# Side-chain substitutions in a nanobody against a PTS subunit IIA

A lone histidine sits on a strand, amid helices and loops, at the site studied here on PTS sugar transporter subunit IIA from a Planctomycetota bacterium. The binder is a 116-residue nanobody.

Target sequence: MRLSDLFGRKAFVLDLEATDRKGALRELVEAAKAAYGLTRLPVADVVDAIVAREKIGSTGLGRGVAIPHTKCETVKSVVGAFGRSAQGLDFNAVDGEPVYLLFLILASPAKEEEYMEARRCVAKAVLRPHFVKFARSARTPKEVEELFMEADEAAAPPKSADR

Starting nanobody: EVQLQASGGGLVQAGGSLRLSCAASRSLSSFLILGWYRQAPGKQRELVASIFSYNSIEYPDSVKGRFAISRDNAENTVYLQMNSLKPEDTAVYYCNTINFELEHFWGQGTQVTVSS

The two are predicted to dock like this:
Amino acid sequence: MRLSDLFGRKAFVLDLEATDRKGALRELVEAAKAAYGLTRLPVADVVDAIVAREKIGSTGLGRGVAIPHTKCETVKSVVGAFGRSAQGLDFNAVDGEPVYLLFLILASPAKEEEYMEARRCVAKAVLRPHFVKFARSARTPKEVEELFMEADEAAAPPKSADR
Amino acid sequence: EVQLQASGGGLVQAGGSLRLSCAASRSLSSFLILGWYRQAPGKQRELVASIFSYNSIEYPDSVKGRFAISRDNAENTVYLQMNSLKPEDTAVYYCNTINFELEHFWGQGTQVTVSS
Repeated sequence: MRLSDLFGRKAFVLDLEATDRKGALRELVEAAKAAYGLTRLPVADVVDAIVAREKIGSTGLGRGVAIPHTKCETVKSVVGAFGRSAQGLDFNAVDGEPVYLLFLILASPAKEEEYMEARRCVAKAVLRPHFVKFARSARTPKEVEELFMEADEAAAPPKSADR
Repeated sequence: EVQLQASGGGLVQAGGSLRLSCAASRSLSSFLILGWYRQAPGKQRELVASIFSYNSIEYPDSVKGRFAISRDNAENTVYLQMNSLKPEDTAVYYCNTINFELEHFWGQGTQVTVSS
């Protein structure tokens, strides 16, 4: 699974306006709804499901990153939306610090393996040296897209190691 | 299923040291984040040390320079070395792991009491 396929440029919100967790999640879910033509997506219910999931164990991993996620019956696949907040959000992150980067994942209940792969894909990308710094400092959607493609290339098996 | 077994708490005088251990039922390489948390009476649980995927270790300012997190991959064990202990370090200490699917696993707490 490729980070750059999961988080397409059409689903970027590089200047989240909301100042609280629930508002930021609503902006991101609306962005995913628009980007993927999810006309039946019940935004308020999806936001409430994400908040309920956060209570089981925060997806604010520390170092300014959260990976909010839920299943939704009106989603047929696994889709993502990427959000950035310049001022930071109180996301109940494990380190008690603000969150600046949100990686939203929405999945069909029928796509459990792909859903787990999407979460693993993002988790590995945010561990890359400088990934978070570059995502925060990117000036354009194209720069974010290039960063995600670089992360995908680094995660791919090397072809030149063909024995 | 992940099981975490924390131990090593106790009573210690201010300025003393303790070492906490957390034995995991699975390889430590299966986890994204390894961490220690504490909760004092009437306070929220707070992070005191974490290891992100072998490459970076974080401490809040309140314990930086006094606490050290480490791991022994052969023994599937995470440690917290606590030095220069203060009465305000008195809390129940919990080990926690987060896997690559972003699921949390908690150990049972171990009491640390620092007398003045």

Numbering is sequential along each chain and follows no antibody scheme. However plausible they look, all structures and binding effects below are computed rather than measured. Each variant is made from, and compared with, the current lead, initially the starting nanobody.

## 1. L32F+L102G

With L32F+L102G, the modelled complex seems far more loosely bound. In the current lead, Leu32 of CDR1 rests on target Ala123 and Leu127, while Leu102 of CDR3 lies against target Leu61, Ile67 and His69. The variant cannot be placed reliably, so a cost from removing the nonpolar side chain at 102 is only an inference.

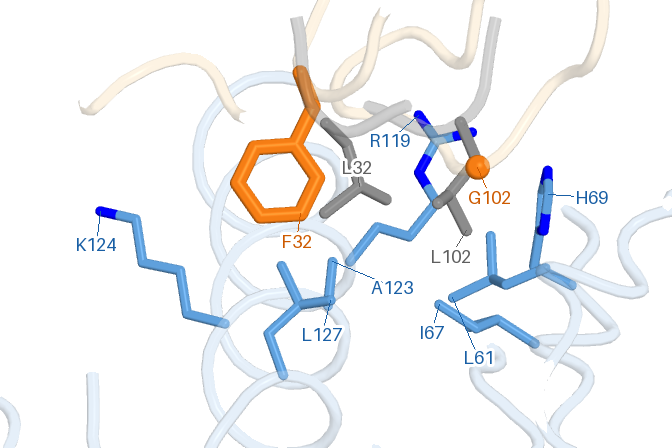
L102G and L32F near target Leu61, His69 and Leu127, with old side chains gray, new ones orange and target residues blue. Each close-up shows one of several predicted models, with close polar atoms joined by dashes; a bond that most other predictions lack is treated as absent in the text.

## 2. L32S+I98N+L102Y

Predicted affinity for L32S+I98N+L102Y declines steeply from the current lead. Both leucines give way to more polar residues, as does CDR3 Ile98, which only grazes target Leu61 and Val94. No dependable binding geometry emerges, and the three effects cannot be separated.

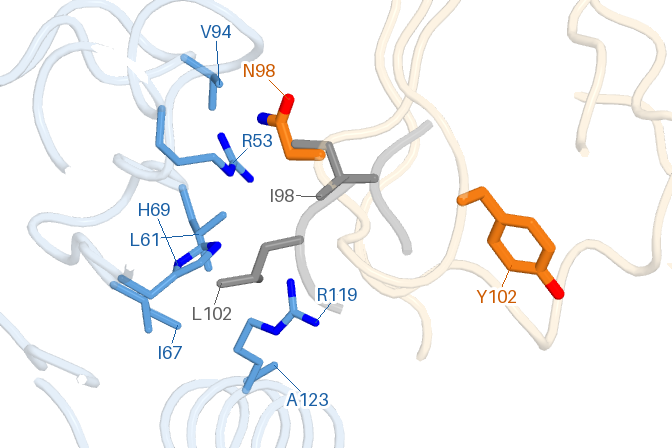
L102Y and I98N, laid onto the earlier design's pose, near target Leu61, His69 and Val94.

## 3. F100E

For F100E, the model indicates severely impaired binding. CDR3 Phe100 lies against target Arg120 and Lys124; glutamate keeps the arginine contact and forms a salt bridge with the lysine. The long hydrocarbon stems of these basic residues apparently reward a broad ring more than their tips reward an opposite charge.

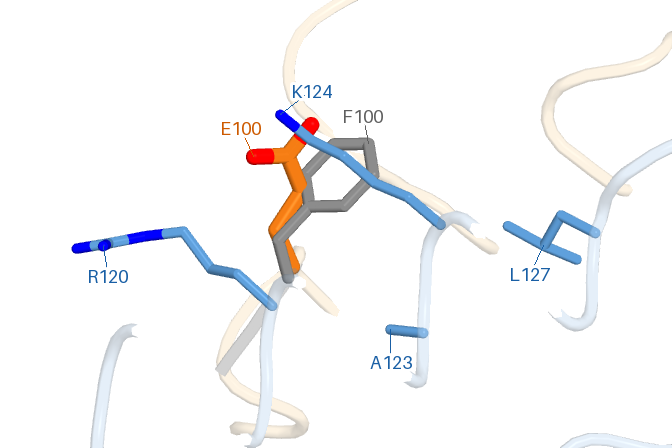
F100E beside target Arg120 and Lys124.

## 4. F52M+E101S

With F52M+E101S, the predicted complex seems much looser. CDR2 Phe52 touches target Leu61, Arg63 and Leu127, whereas methionine keeps only Leu127. In CDR3, serine retains the backbone hydrogen bond from Glu101 to target Arg119, but loses packing against Met116 and Arg120 and the salt bridge to the latter. Binder Glu58 also loses its salt bridge to target Arg63.

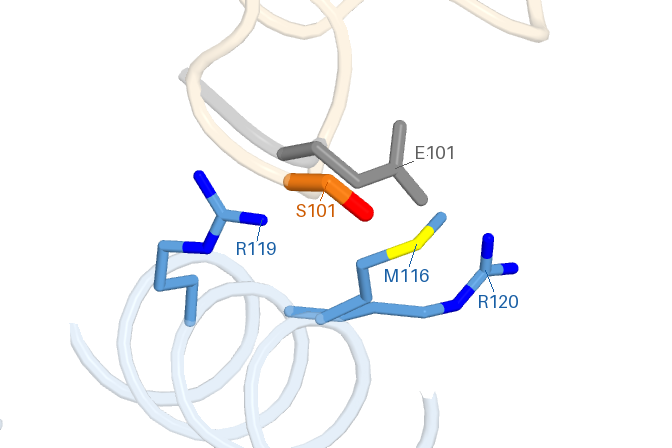
E101S beside target Met116, Arg119 and Arg120.

## 5. I33M+F100L

Computed affinity for I33M+F100L falls far below the current lead. CDR1 residue 33 shifts from target Leu61 to Val94, and leucine at 100 merely skims the helix that phenylalanine covers. Binder Phe52 also trades target Arg63 and Leu127 for Val94, suggesting a wider shift in fit.

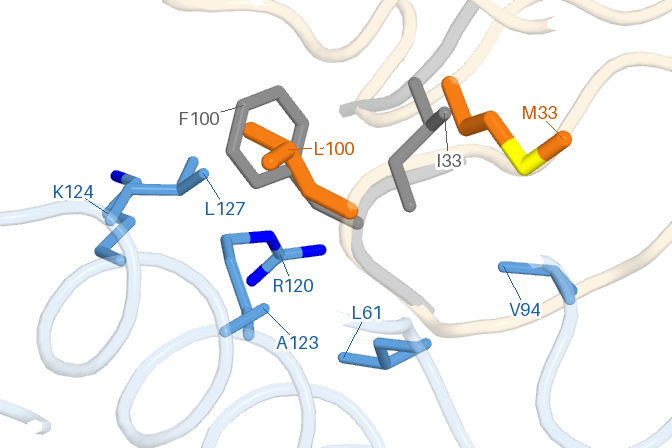
F100L and I33M near target Leu61, Val94, Arg120 and Lys124.

## 6. L32I+L102G

For L32I+L102G, the model gives greatly impaired binding. No trustworthy arrangement of the complex results. Position 32 stays aliphatic, so suspicion falls on the glycine, which has no side chain to offer target Leu61, Ile67 and His69, although neither substitution is isolated.

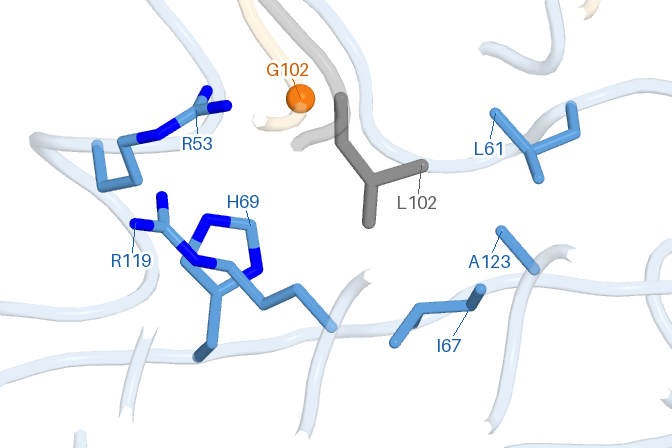
L102G, laid onto the earlier design's pose, near target Leu61, Ile67 and His69.

## 7. H104S

With H104S, the computed complex seems far less tightly bound. CDR3 His104 rests on target Gly57 and hydrogen-bonds to the backbone of Ser58. Serine does neither, probably because it is too short to reach this loop, and binder Phe100 also loses contact with target Lys124.

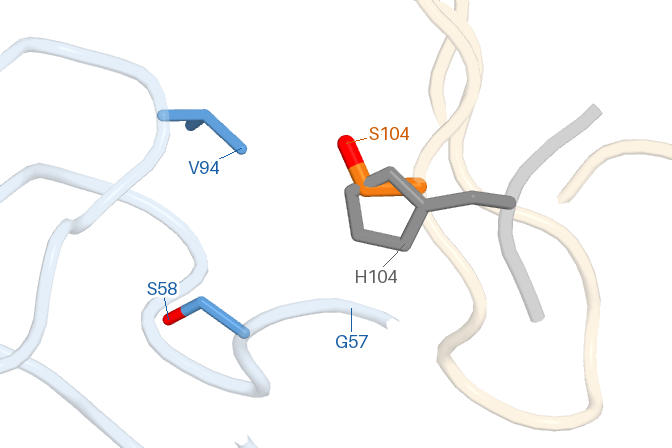
H104S with target Gly57, Ser58 and Val94.

## 8. I33Y+E101Q

Predicted affinity for I33Y+E101Q declines from the current lead. Tyrosine at 33 meets target Val94 in place of Leu61. Glutamine preserves the packing and backbone hydrogen bond at 101 but, being neutral, forms no salt bridge to target Arg120. The bridge from binder Glu58 to target Arg63 also disappears, leaving several possible causes.

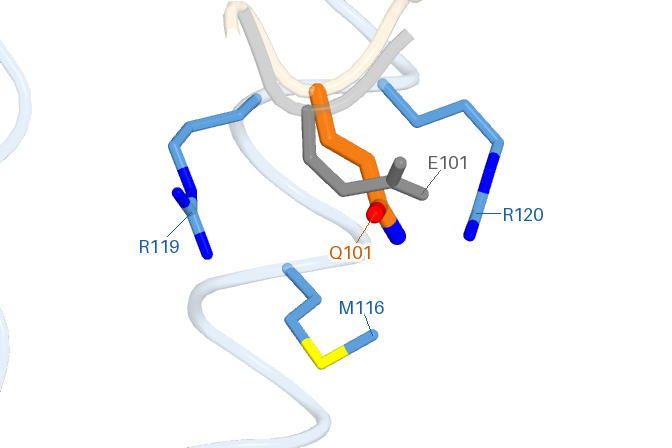
E101Q beside target Met116, Arg119 and Arg120.

## 9. S53I+S56G

For S53I+S56G, the model indicates strongly impaired binding. In CDR2, Ser53 touches target Leu127 and Ser56 hydrogen-bonds to target Arg63. Neither replacement holds a lasting contact, and binder Phe52 parts from target Leu127, so the added hydrophobic bulk finds no partner.

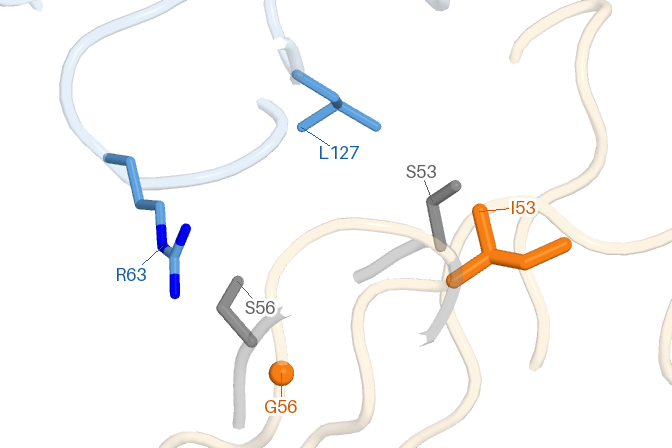
S56G and S53I near target Arg63 and Leu127.

## 10. L32N

With L32N, the modelled complex seems much more loosely bound. Asparagine only brushes target Ala123 and Leu127, where leucine packs, and binder Phe52 again loses target Leu127. Since the two side chains are similar in size, the likely problem is a polar amide facing a nonpolar patch.

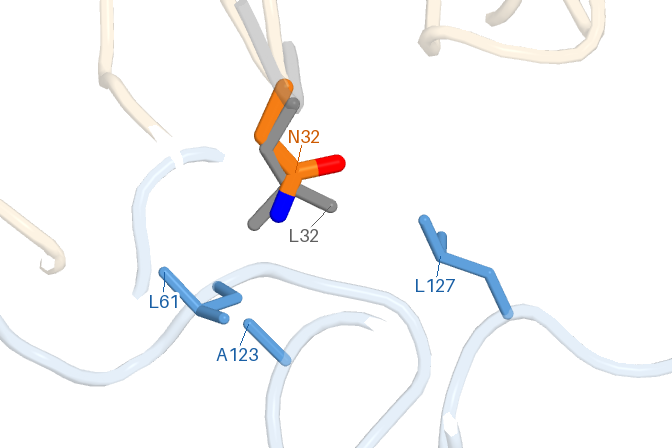
L32N near target Leu61, Ala123 and Leu127.

## 11. F52Y+S56E

Predicted affinity for F52Y+S56E improves, and this variant becomes the current lead. Tyrosine keeps a ring against target Arg63 and Leu127 and adds a hydrogen bond to the backbone of target Leu61. Glutamate at 56 replaces serine's hydrogen bond to target Arg63 with packing and a salt bridge. Either substitution may account for the gain, which comes with new contacts from binder Ile33 and Tyr54.

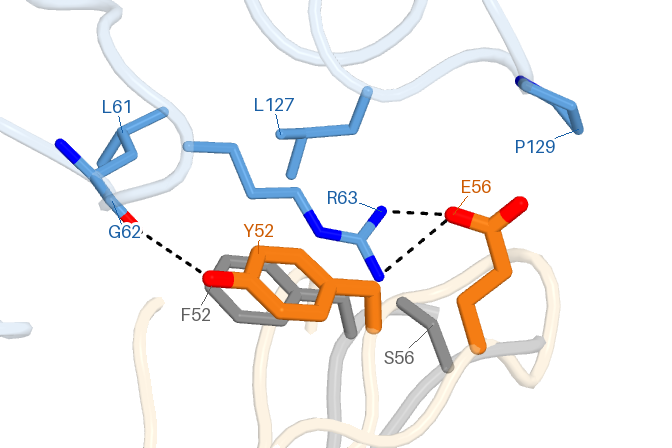
F52Y and S56E beside target Leu61, Arg63 and Leu127.

## 12. Y52I+L102I

For Y52I+L102I, the model gives severely impaired binding. Isoleucine at 52 keeps target Leu127 but loses Arg63 and the hydrogen bond to Leu61. Isoleucine at 102 retains leucine's contacts and adds target Thr59, which makes the missing ring at 52 the likelier cause.

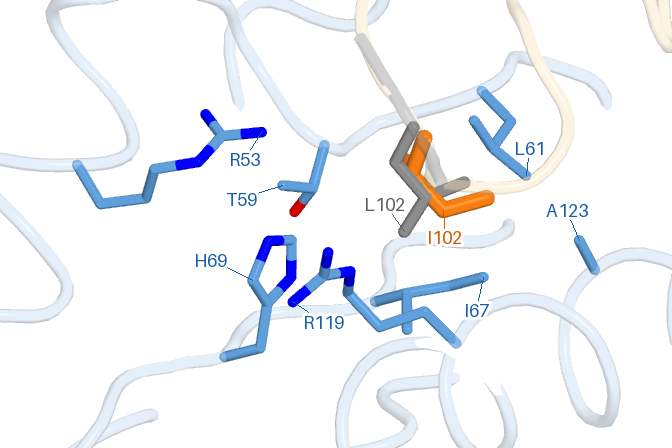
L102I among target Thr59, Leu61, Ile67 and His69.

## 13. I98S

With I98S, the predicted complex seems far looser. Ile98 lies against target Leu61 in the current lead, and with serine there the nanobody has no reliable placement. This modest contact may matter greatly, or isoleucine may support the shape of CDR3.

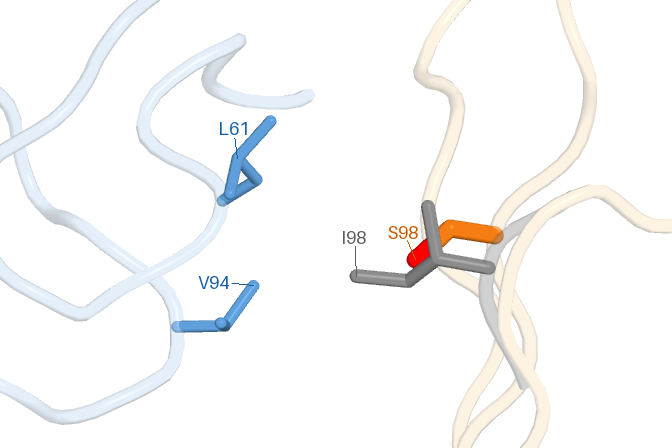
I98S near target Leu61 and Val94.

## 14. E58D+L102F

Computed affinity for E58D+L102F shows no clear departure from the current lead, which is retained. Aspartate in CDR2 preserves the salt bridge to target Arg63, and phenylalanine extends leucine's contacts to target Arg119 and Ala123. Binder Ile98, however, loses target Leu61, and binder Glu101 its backbone hydrogen bond, so gains and losses may cancel.

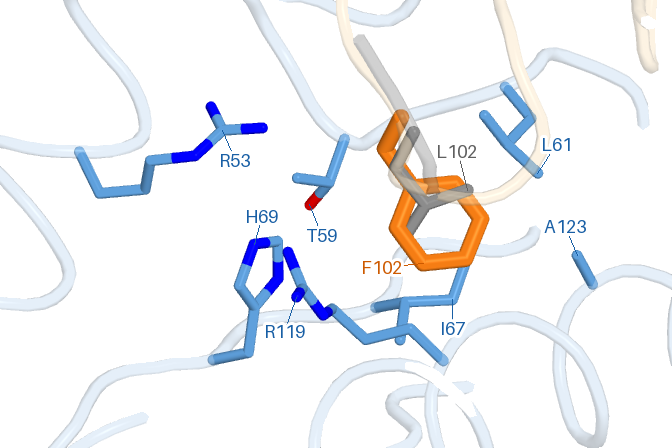
L102F among target Ile67, His69, Arg119 and Ala123.

## 15. Y54T

For Y54T, the model indicates improved binding, and the substitution is carried forward. CDR2 Tyr54 touches target Leu127, Arg128 and Pro129, while threonine keeps only Leu127. Binder Leu32 gains target Leu61 as binder Ile33 loses target Leu127. The contacts do not readily explain the gain, though a smaller residue may let the loops settle better.

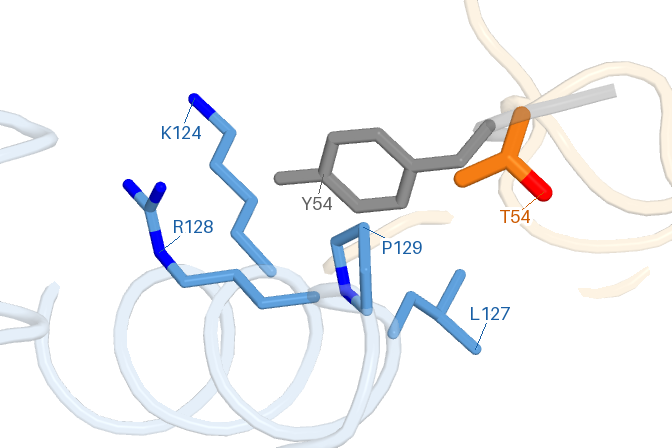
Y54T beside target Leu127, Arg128 and Pro129.

## 16. Y52E+E101D+L102V

With Y52E+E101D+L102V, the modelled complex seems far more weakly bound. Glutamate at 52 forms a salt bridge with target Arg63 but gives up the ring and its hydrogen bond. The shorter aspartate at 101 scarcely reaches target Met116, Arg119 and Arg120, and valine at 102 loses target His69. The new charge pair apparently cannot offset the lost packing.

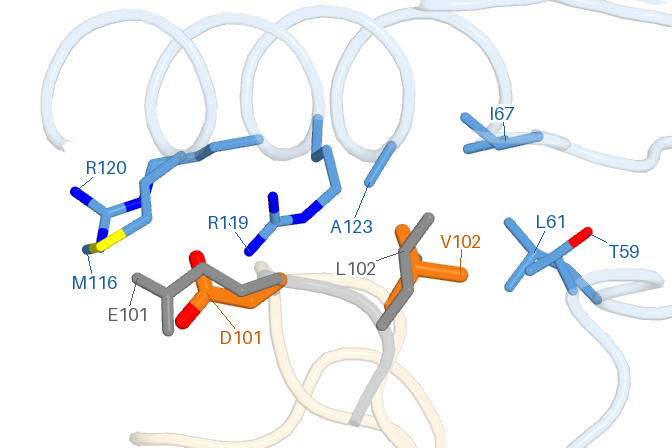
L102V and E101D near target Ile67, Met116 and Arg120.

## 17. S53Y+E101Y+L102I

Predicted affinity for S53Y+E101Y+L102I improves on the current lead, and all three substitutions are kept. Where Ser53 only grazes target Leu127, tyrosine lies against it and Lys124, hydrogen-bonding to the lysine backbone. Tyrosine at 101 keeps glutamate's packing and backbone hydrogen bond without the salt bridge, and isoleucine at 102 exchanges target Leu61 for Thr59. Binder Tyr52 loses its hydrogen bond. The new contacts at 53 are a plausible source of the gain, but no variant isolates them.

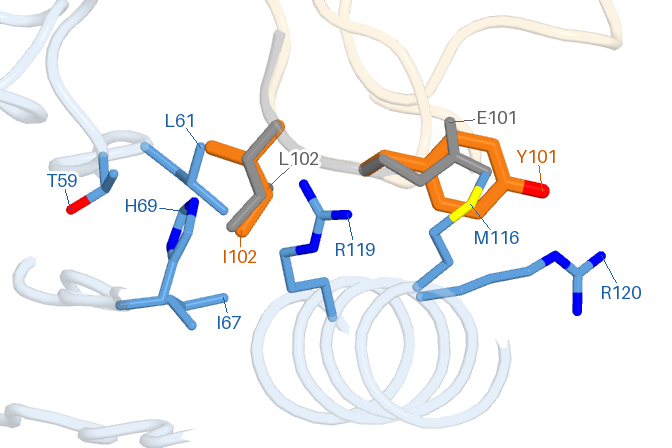
L102I and E101Y near target Thr59, His69, Met116 and Arg120.

## What the predictions favor

The best design is variant 17, which carries F52Y+S53Y+Y54T+S56E+E101Y+L102I and is predicted to bind far better than the starting nanobody.

Final sequence: EVQLQASGGGLVQAGGSLRLSCAASRSLSSFLILGWYRQAPGKQRELVASIYYTNEIEYPDSVKGRFAISRDNAENTVYLQMNSLKPEDTAVYYCNTINFYIEHFWGQGTQVTVSS

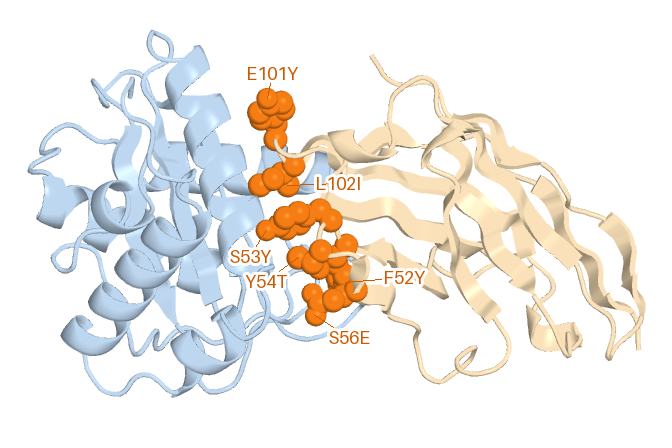
The whole final complex, with the target pale blue, the binder pale orange and side chains that differ from the start as orange spheres.

The predictions favor nonpolar cover for target Leu61, Ala123 and Leu127, supplied by binder Leu32, Ile33 and Ile98. They also favor binder Phe100 across target Arg120 and Lys124, and binder His104 against the target's Gly57–Ser58 loop. The evidence is most direct at 32, 98, 100 and 104, where single substitutions are very costly.

In CDR2, the preferred arrangement has aromatic rings at 52 and 53 around target Leu127, threonine rather than tyrosine at 54, and acidic residues at 56 and 58 beside target Arg63. In CDR3, position 101 appears to need enough reach to pack against target Met116 and Arg120, but no charge, while leucine, isoleucine or phenylalanine at 102 can cover target Ile67 and His69. Except at 54, these preferences rest on combined substitutions.

The predictions disfavor short side chains at 101, 102 and 104, polar ones at 32 and 98, and trading the rings at 52 or 100 for an acid, even where a salt bridge results.